# Mutating a minibinder against Helicobacter pylori RepH

The target was RepH from Helicobacter pylori: MPKKQPNSAETHSKHDKYNQENAPYKAFGFIIYPESATPNFVEILNENFDGSWALSPLHDKDLNEDGSPKKPHFHAIIVFDKKQRPAAVKKLLKLINQNEKTITYTNNERVKGAYEYFTHQNNPEKAQYNETGIQLFKGFDINDFKSKKELKELELQLISDIEFFIQKQGITEYSDLFFWTMDNQPKWAKLLRQKYTRHITALITSQREKHRR

The starting minibinder had this sequence: MAIKFSNFGTKANEERFFDLFIRVAQTGDEKELEEVLANLEEVKEAHDTPHVNFMIEFAKKQIEALRR

Predicted starting complex, target first:
Amino acid sequence: MPKKQPNSAETHSKHDKYNQENAPYKAFGFIIYPESATPNFVEILNENFDGSWALSPLHDKDLNEDGSPKKPHFHAIIVFDKKQRPAAVKKLLKLINQNEKTITYTNNERVKGAYEYFTHQNNPEKAQYNETGIQLFKGFDINDFKSKKELKELELQLISDIEFFIQKQGITEYSDLFFWTMDNQPKWAKLLRQKYTRHITALITSQREKHRR
Amino acid sequence: MAIKFSNFGTKANEERFFDLFIRVAQTGDEKELEEVLANLEEVKEAHDTPHVNFMIEFAKKQIEALRR
Repeated sequence: MPKKQPNSAETHSKHDKYNQENAPYKAFGFIIYPESATPNFVEILNENFDGSWALSPLHDKDLNEDGSPKKPHFHAIIVFDKKQRPAAVKKLLKLINQNEKTITYTNNERVKGAYEYFTHQNNPEKAQYNETGIQLFKGFDINDFKSKKELKELELQLISDIEFFIQKQGITEYSDLFFWTMDNQPKWAKLLRQKYTRHITALITSQREKHRR
Repeated sequence: MAIKFSNFGTKANEERFFDLFIRVAQTGDEKELEEVLANLEEVKEAHDTPHVNFMIEFAKKQIEALRR
């Protein structure tokens, strides 16, 4: 007689784990090893799903716990236009010859955390990578995963950046600023249209008058 | 650690890199900005675009301002 039968809680836990592991999500993380990846993996990924994705700098300075070098790798985040089951990501990884065991599913907070992990900025004990090494594809935008508070903080930072730009470039005509932003920083142009036109126009006018004196 | 610009090639990257650059220009000291300028000159050899040239000239002006 077996004396160690699984109880109903254990049985439900197995079913719940299976269902969670196969549930649809919009975003997934995974690892790409350039040693084994198909050489054109970027083109393959760009052509084979509906959504956007981000690729970390090459992590080629990471260490194992014992101090030995980790195999060089990229972290990636993929965001589908519609929720997908993990099988969709497994198919993509098979196309680029990568291990499906690295797949993680994610929500907004985990997407932000995964993106921050690309540089190790929150892990000062690990090798550090420049965020300029991050590659964004198919319209990936980390701001889609930010809270309302974080977006407001970003807005205030953008206005500060615009004010600094006006001062240091000696801008004296609002149209010079605005048309430059249309071509070079569309997010500034959007902000100027929506909220800060009077403030920025007044700042520019004041700078023009100061220069005349 | 100085920002290092290396992956120009899309409009989205140029916009994101300008955001990073403008913040370094606001907060960086003369040494950091000189390192960024040297890096941008290297980038210019492969990506001689109006956006890269603008950042180079901006950095030069900011370095001069810090020296005053």

All structures and binding effects here were predicted by a model, and experiments might tell a different story.

## Ala25→Thr

The first variant, Ala25→Thr, was predicted to bind far worse than the starting design, which remained the incumbent. Alanine, in the binder's first helix, had rested against the target's Phe164. With threonine, no reliable binding arrangement emerged, perhaps because a branched side chain needed too much room.

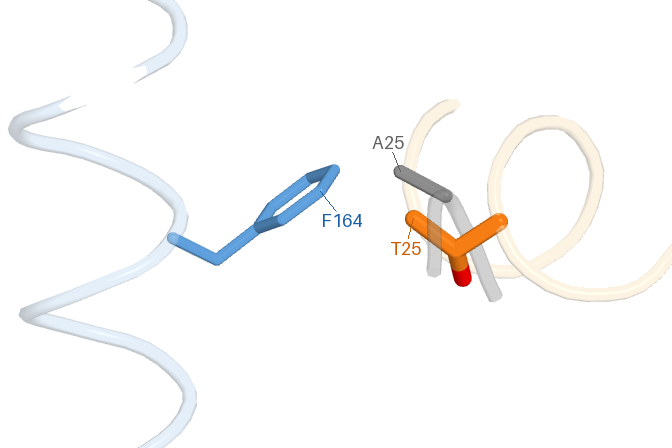
Ala25→Thr beside target Phe164, with the old side chain gray, the new one orange and the target blue. Only one of the repeated predictions is pictured each time, with dashes for its possible hydrogen bonds; the discussion ignores those that don't recur across predictions.

## Phe58→Tyr

Phe58→Tyr, in the third helix, also sharply reduced predicted binding. The phenylalanine had nestled among target Phe164, Phe165, Lys168 and Gln169. Tyrosine's extra hydroxyl may have been costly to bury there, though the variant could not be placed confidently enough to tell.

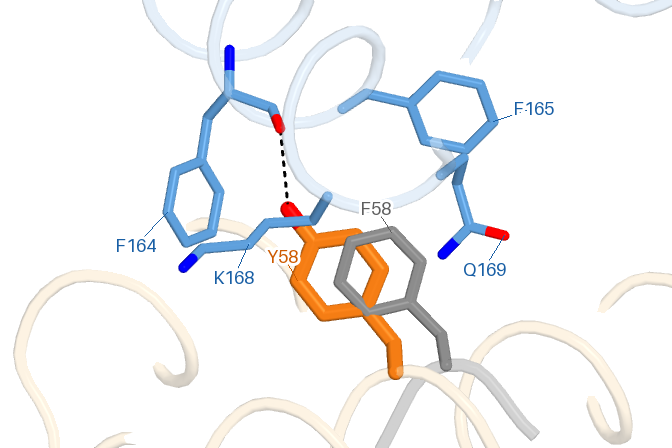
Phe58→Tyr with target Phe164, Phe165, Lys168 and Gln169.

## Gln26→Lys

Back in the first helix, Gln26→Lys improved predicted binding and gave us a new incumbent. Glutamine had hydrogen-bonded to target Asp161 and leaned on Phe164. Lysine kept the Phe164 contact, formed a salt bridge with Asp161 and hydrogen-bonded to target Ser160. That pairing probably outweighed the loss of binder Ile22's contact with Phe164.

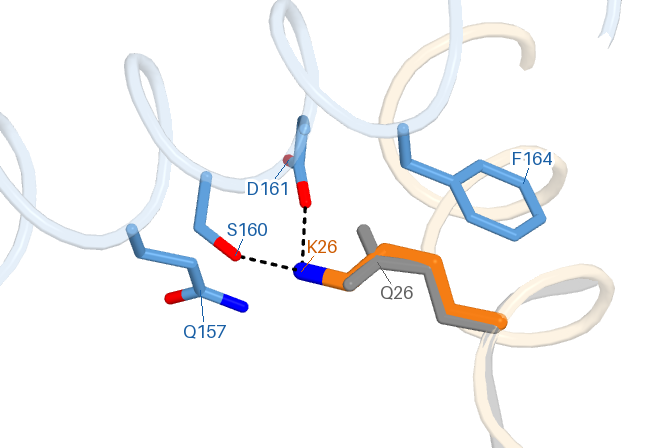
Gln26→Lys with target Gln157, Ser160, Asp161 and Phe164.

## Glu15→Gln and Lys26→Arg

Together, Glu15→Gln and Lys26→Arg underperformed the incumbent in silico. Gln15, also in the first helix, preserved glutamate's contacts with target Gln185 and Pro186. Arginine retained the salt bridge to target Asp161 but touched Ser160 without hydrogen-bonding to it. The missing bond was a plausible cause, although this variant alone could not separate the mutations.

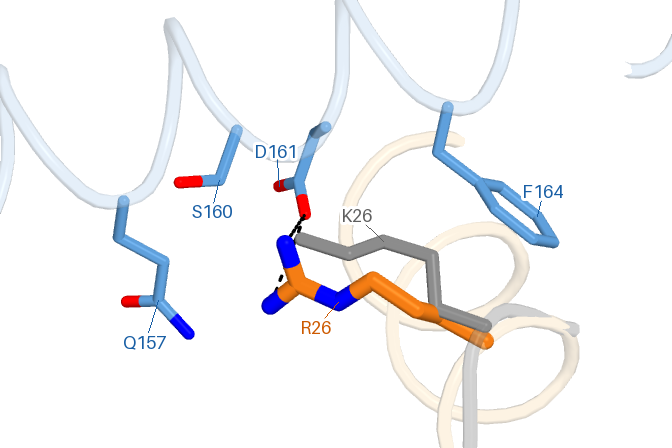
Lys26→Arg with target Gln157, Ser160, Asp161 and Phe164.

## Asn13→Val

Predicted binding was weaker with Asn13→Val. Neither residue consistently touched the target, but binder Phe5 lost its contact with target Thr132, and binder Arg16 its hydrogen bond to the backbone of target Glu131. Valine may have disturbed the first helix and the loop before it.

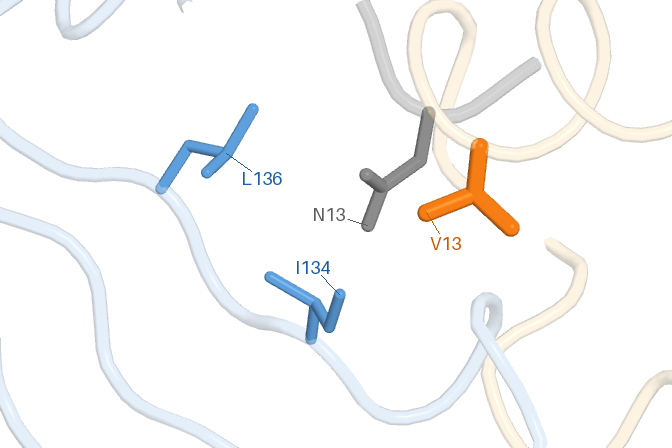
Asn13→Val near target Ile134 and Leu136.

## Ile22→Leu

The Ile22→Leu variant was predicted to bind worse. From the first helix, isoleucine had touched target Asp161 and Trp188. Leucine kept Trp188 but traded Asp161 for Phe164, and binder Lys26 also lost its packing against Asp161. Both side chains are equally large and hydrophobic, so shape seemed to matter.

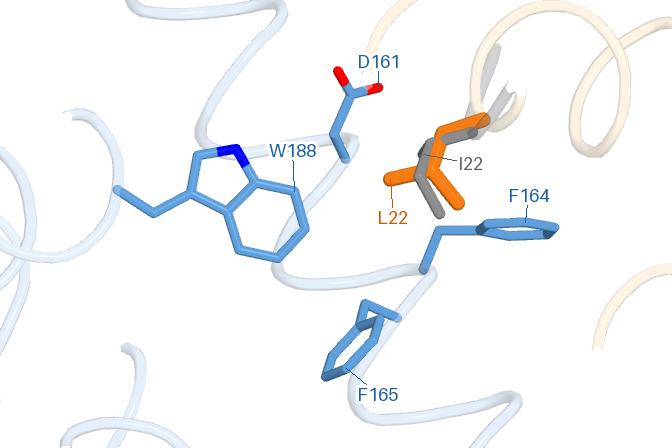
Ile22→Leu among target Asp161, Phe164, Phe165 and Trp188.

## Phe5→Thr and Ile22→Val

Combining Phe5→Thr with Ile22→Val reduced predicted binding. Valine kept isoleucine's partners, but in the binder's opening loop, target Thr132 lost both the contact from position 5 and a hydrogen bond from Lys4's backbone. New contacts from binder Asn13, Arg16 and Leu20 apparently did not compensate. Either mutation could have been responsible.

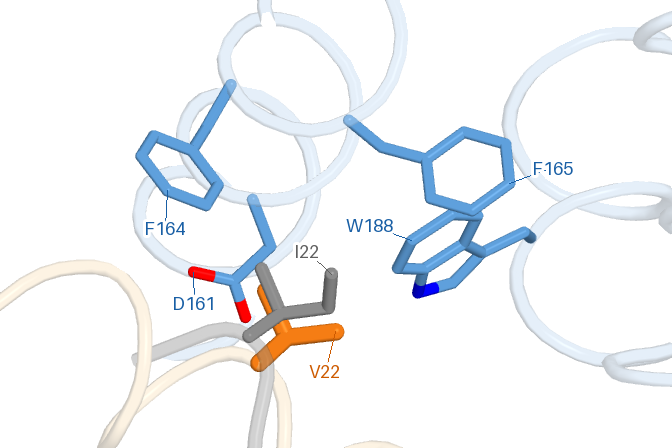
Ile22→Val among target Asp161, Phe164, Phe165 and Trp188.

## Glu15→Lys

The charge reversal Glu15→Lys was expected to hurt binding. Lysine still lay against target Pro186, but the backbone hydrogen bond to target Gln185 disappeared, as did binder His51's contact with target Asn184. A positive charge near the target's Lys187 may have unsettled this patch.

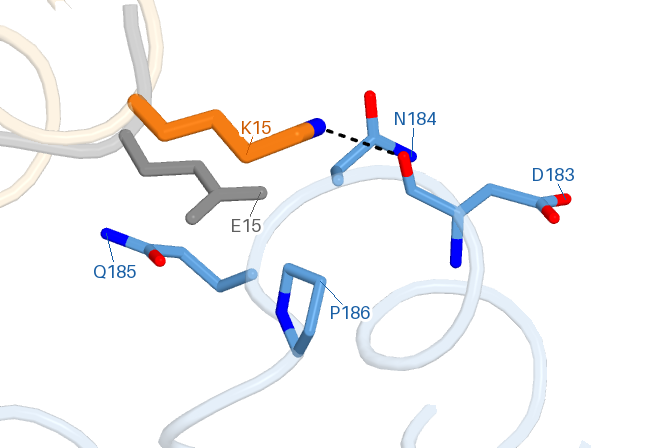
Glu15→Lys with target Asp183, Asn184, Gln185 and Pro186.

## Ile3→Leu and Asp19→Gly

With Ile3→Leu and Asp19→Gly, predicted binding was stronger, and both were carried forward. Loop position 3 only grazed the target before and after. In the first helix, glycine gave up aspartate's hydrogen bond to target Gln185 and salt bridge to Lys187, while binder Ile22 regained target Phe164. In the starting design the aspartate had sat near target Asp161, so relief of repulsion was conceivable, but neither mutation was tested alone.

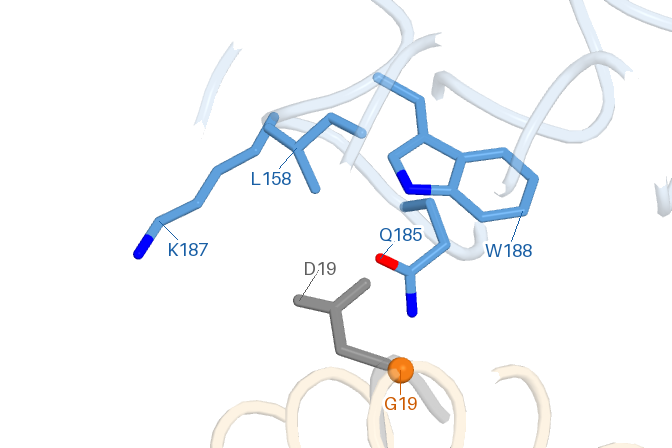
Asp19→Gly with target Leu158, Gln185, Lys187 and Trp188.

## Leu20→Arg

Leu20→Arg, in the first helix, greatly weakened predicted binding. Arginine kept leucine's contact with target Glu131 and even added a salt bridge to it, while binder Ile22 and Arg23 gained contacts too. However, binder Lys4 lost its backbone hydrogen bond to target Asn130, and binder Phe5 came away from target Thr132. The loop's grip may have been worth more than those gains.

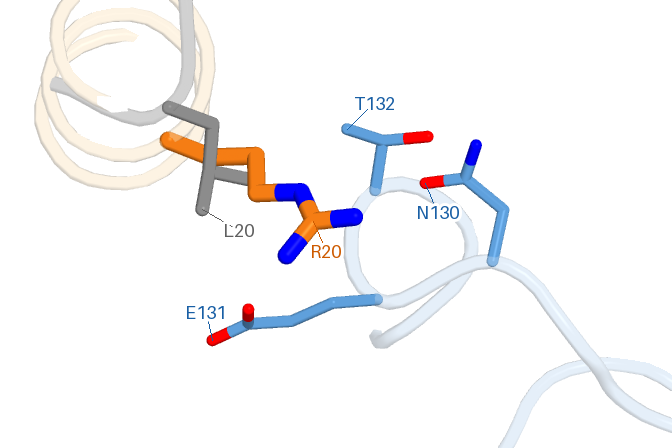
Leu20→Arg with target Asn130, Glu131 and Thr132.

## Thr27→Lys

The Thr27→Lys variant outperformed the incumbent in silico and replaced it. Neither residue at this first-helix position made lasting contact with RepH, so the contacts offered no explanation.

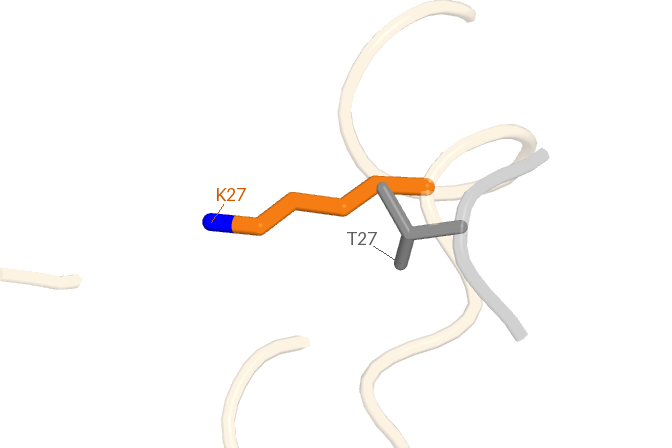
Thr27→Lys, with no target residue near enough to draw.

## Phe17→Asp

Predicted binding improved with Phe17→Asp, and the mutation was kept. Both side chains reached from the first helix to target Thr132. Elsewhere, binder Phe8 settled against target Gly133 and Gln135, and binder Asn13 hydrogen-bonded to the backbone of target Leu136, which binder Arg16 stopped touching. Removing the bulky ring perhaps let its neighbors fit more closely.

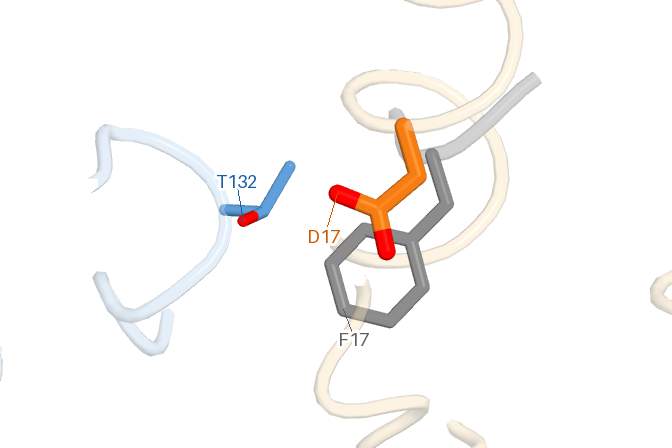
Phe17→Asp beside target Thr132.

## Glu15→Gln

On its own, Glu15→Gln left predicted binding essentially unchanged, so the incumbent stayed. By now glutamate had a salt bridge and a hydrogen bond to target Lys187. Glutamine lost both but kept the backbone bond to target Gln185 and the contact with Pro186. The charge thus looked dispensable, which pointed toward Lys26→Arg as the liability in the earlier pair.

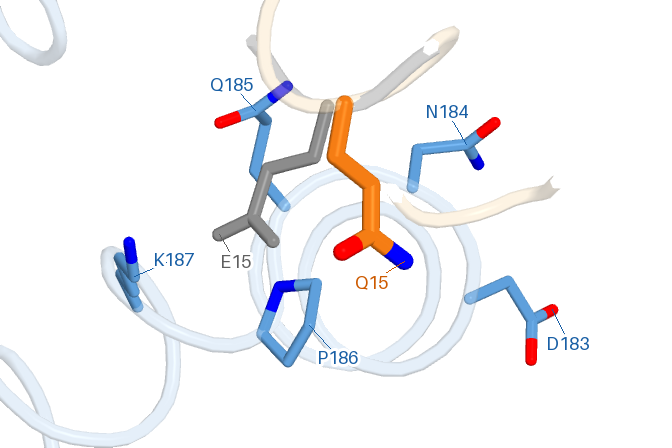
Glu15→Gln alongside target Asp183 through Lys187.

## Lys26→Ile

Lys26→Ile reduced predicted binding. Isoleucine touched target Asp161 and Phe164 but could supply neither the salt bridge to Asp161 nor the hydrogen bond to Ser160, and binder Glu15 and Asp17 also lost contacts. Hydrophobic contact alone appeared insufficient here.

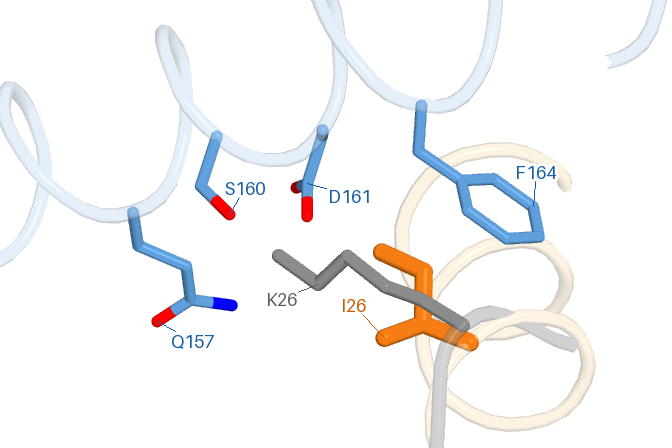
Lys26→Ile with target Gln157, Ser160, Asp161 and Phe164.

## Arg16→Ile and Phe18→Lys

A variant carrying Arg16→Ile and Phe18→Lys, both in the first helix, was predicted to bind far worse. Arginine had hydrogen-bonded to the backbone of target Glu131 and Ile134, while phenylalanine had sat among target Phe165, Trp180, Gln185 and Trp188. No dependable complex was modelled afterward. Losing those bonds, putting a charge into an aromatic pocket, or both could have been the cause.

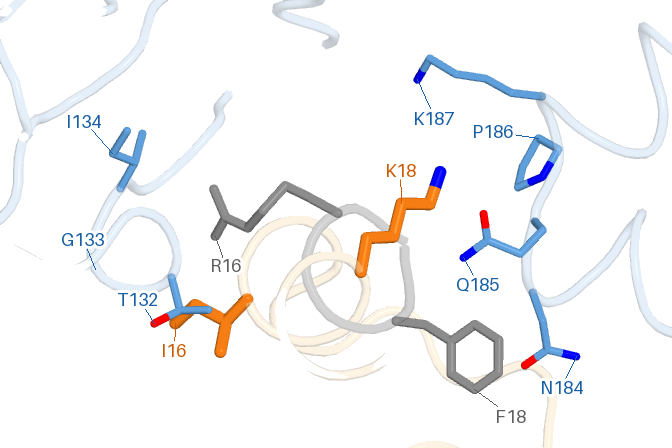
Arg16→Ile and Phe18→Lys laid onto the earlier design's pose, with target Thr132 through Ile134 and Asn184 through Lys187.

## Glu15→Trp

Glu15→Trp made little difference to predicted binding and was not kept. Tryptophan gave up the links to target Lys187, but touched Asn184 and Pro186 and hydrogen-bonded to the backbone of Asp183. Like glutamine, and unlike lysine, it preserved the backbone bond to target Gln185, which seemed more important than side-chain size.

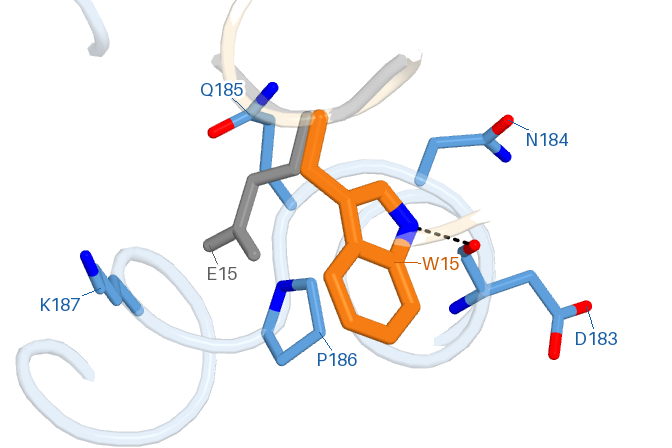
Glu15→Trp alongside target Asp183 through Lys187.

## Arg16→Thr

Arg16→Thr was expected to hurt binding. Arginine had lain against target Thr132 and bonded to the backbone on either side, whereas the short threonine merely brushed target Leu136. Binder Ile22 also lost target Phe165 and Trp188. A new bond from binder Asn13 to target Ile134 apparently could not replace arginine's reach.

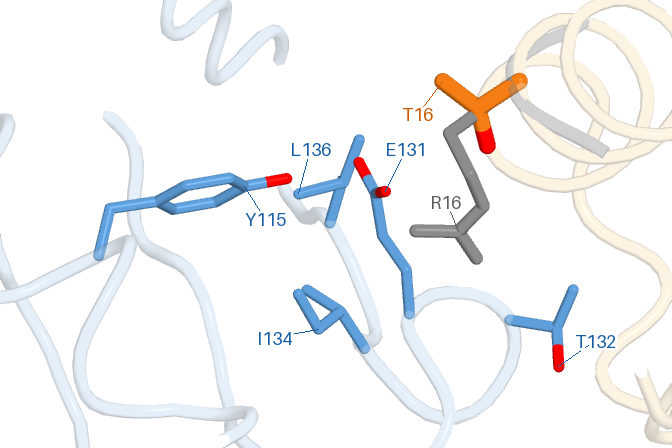
Arg16→Thr with target Tyr115, Glu131, Thr132, Ile134 and Leu136.

## The final design

The best design was the incumbent established by Phe17→Asp, which also carried Ile3→Leu, Asp19→Gly, Gln26→Lys and Thr27→Lys. It was predicted to bind far better than the start, with a confidently modelled interface.

Its sequence was: MALKFSNFGTKANEERDFGLFIRVAKKGDEKELEEVLANLEEVKEAHDTPHVNFMIEFAKKQIEALRR

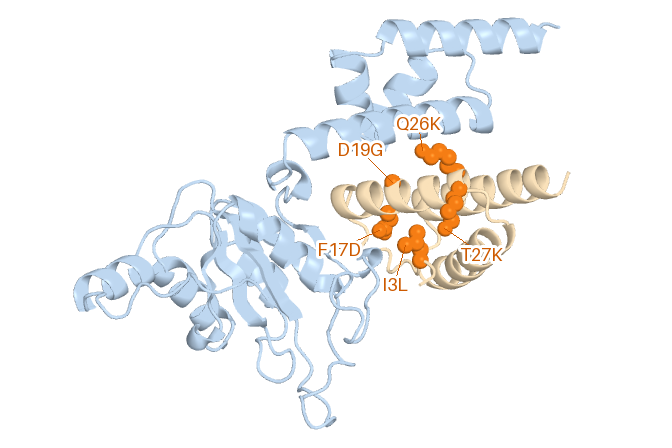
The final complex, with the target pale blue, the binder pale orange and side chains that differ from the start as orange spheres.

So what did RepH want from a binder? The predictions favored a closely fitted hydrophobic face against the target's Phe164, Phe165, Trp180 and Trp188. The binder supplied it with aromatic Phe18, Phe54 and Phe58, branched Ile22 and small Ala25.

Around that face, they favored long, polar side chains: binder Arg16 to reach the target's backbone, and binder Lys26 to engage both target Ser160 and Asp161. The binder's opening loop, through Lys4 and Phe5, appeared worth keeping against target Asn130 and Thr132. Aspartate was preferred to phenylalanine at binder position 17, while position 15 accepted glutamate, glutamine or tryptophan.

They disfavored added hydroxyl-bearing bulk at binder positions 25 and 58, a reshaped side chain at 22, a short one at 16, valine at 13, and positive charge at 15 or 20, even where it brought a new salt bridge.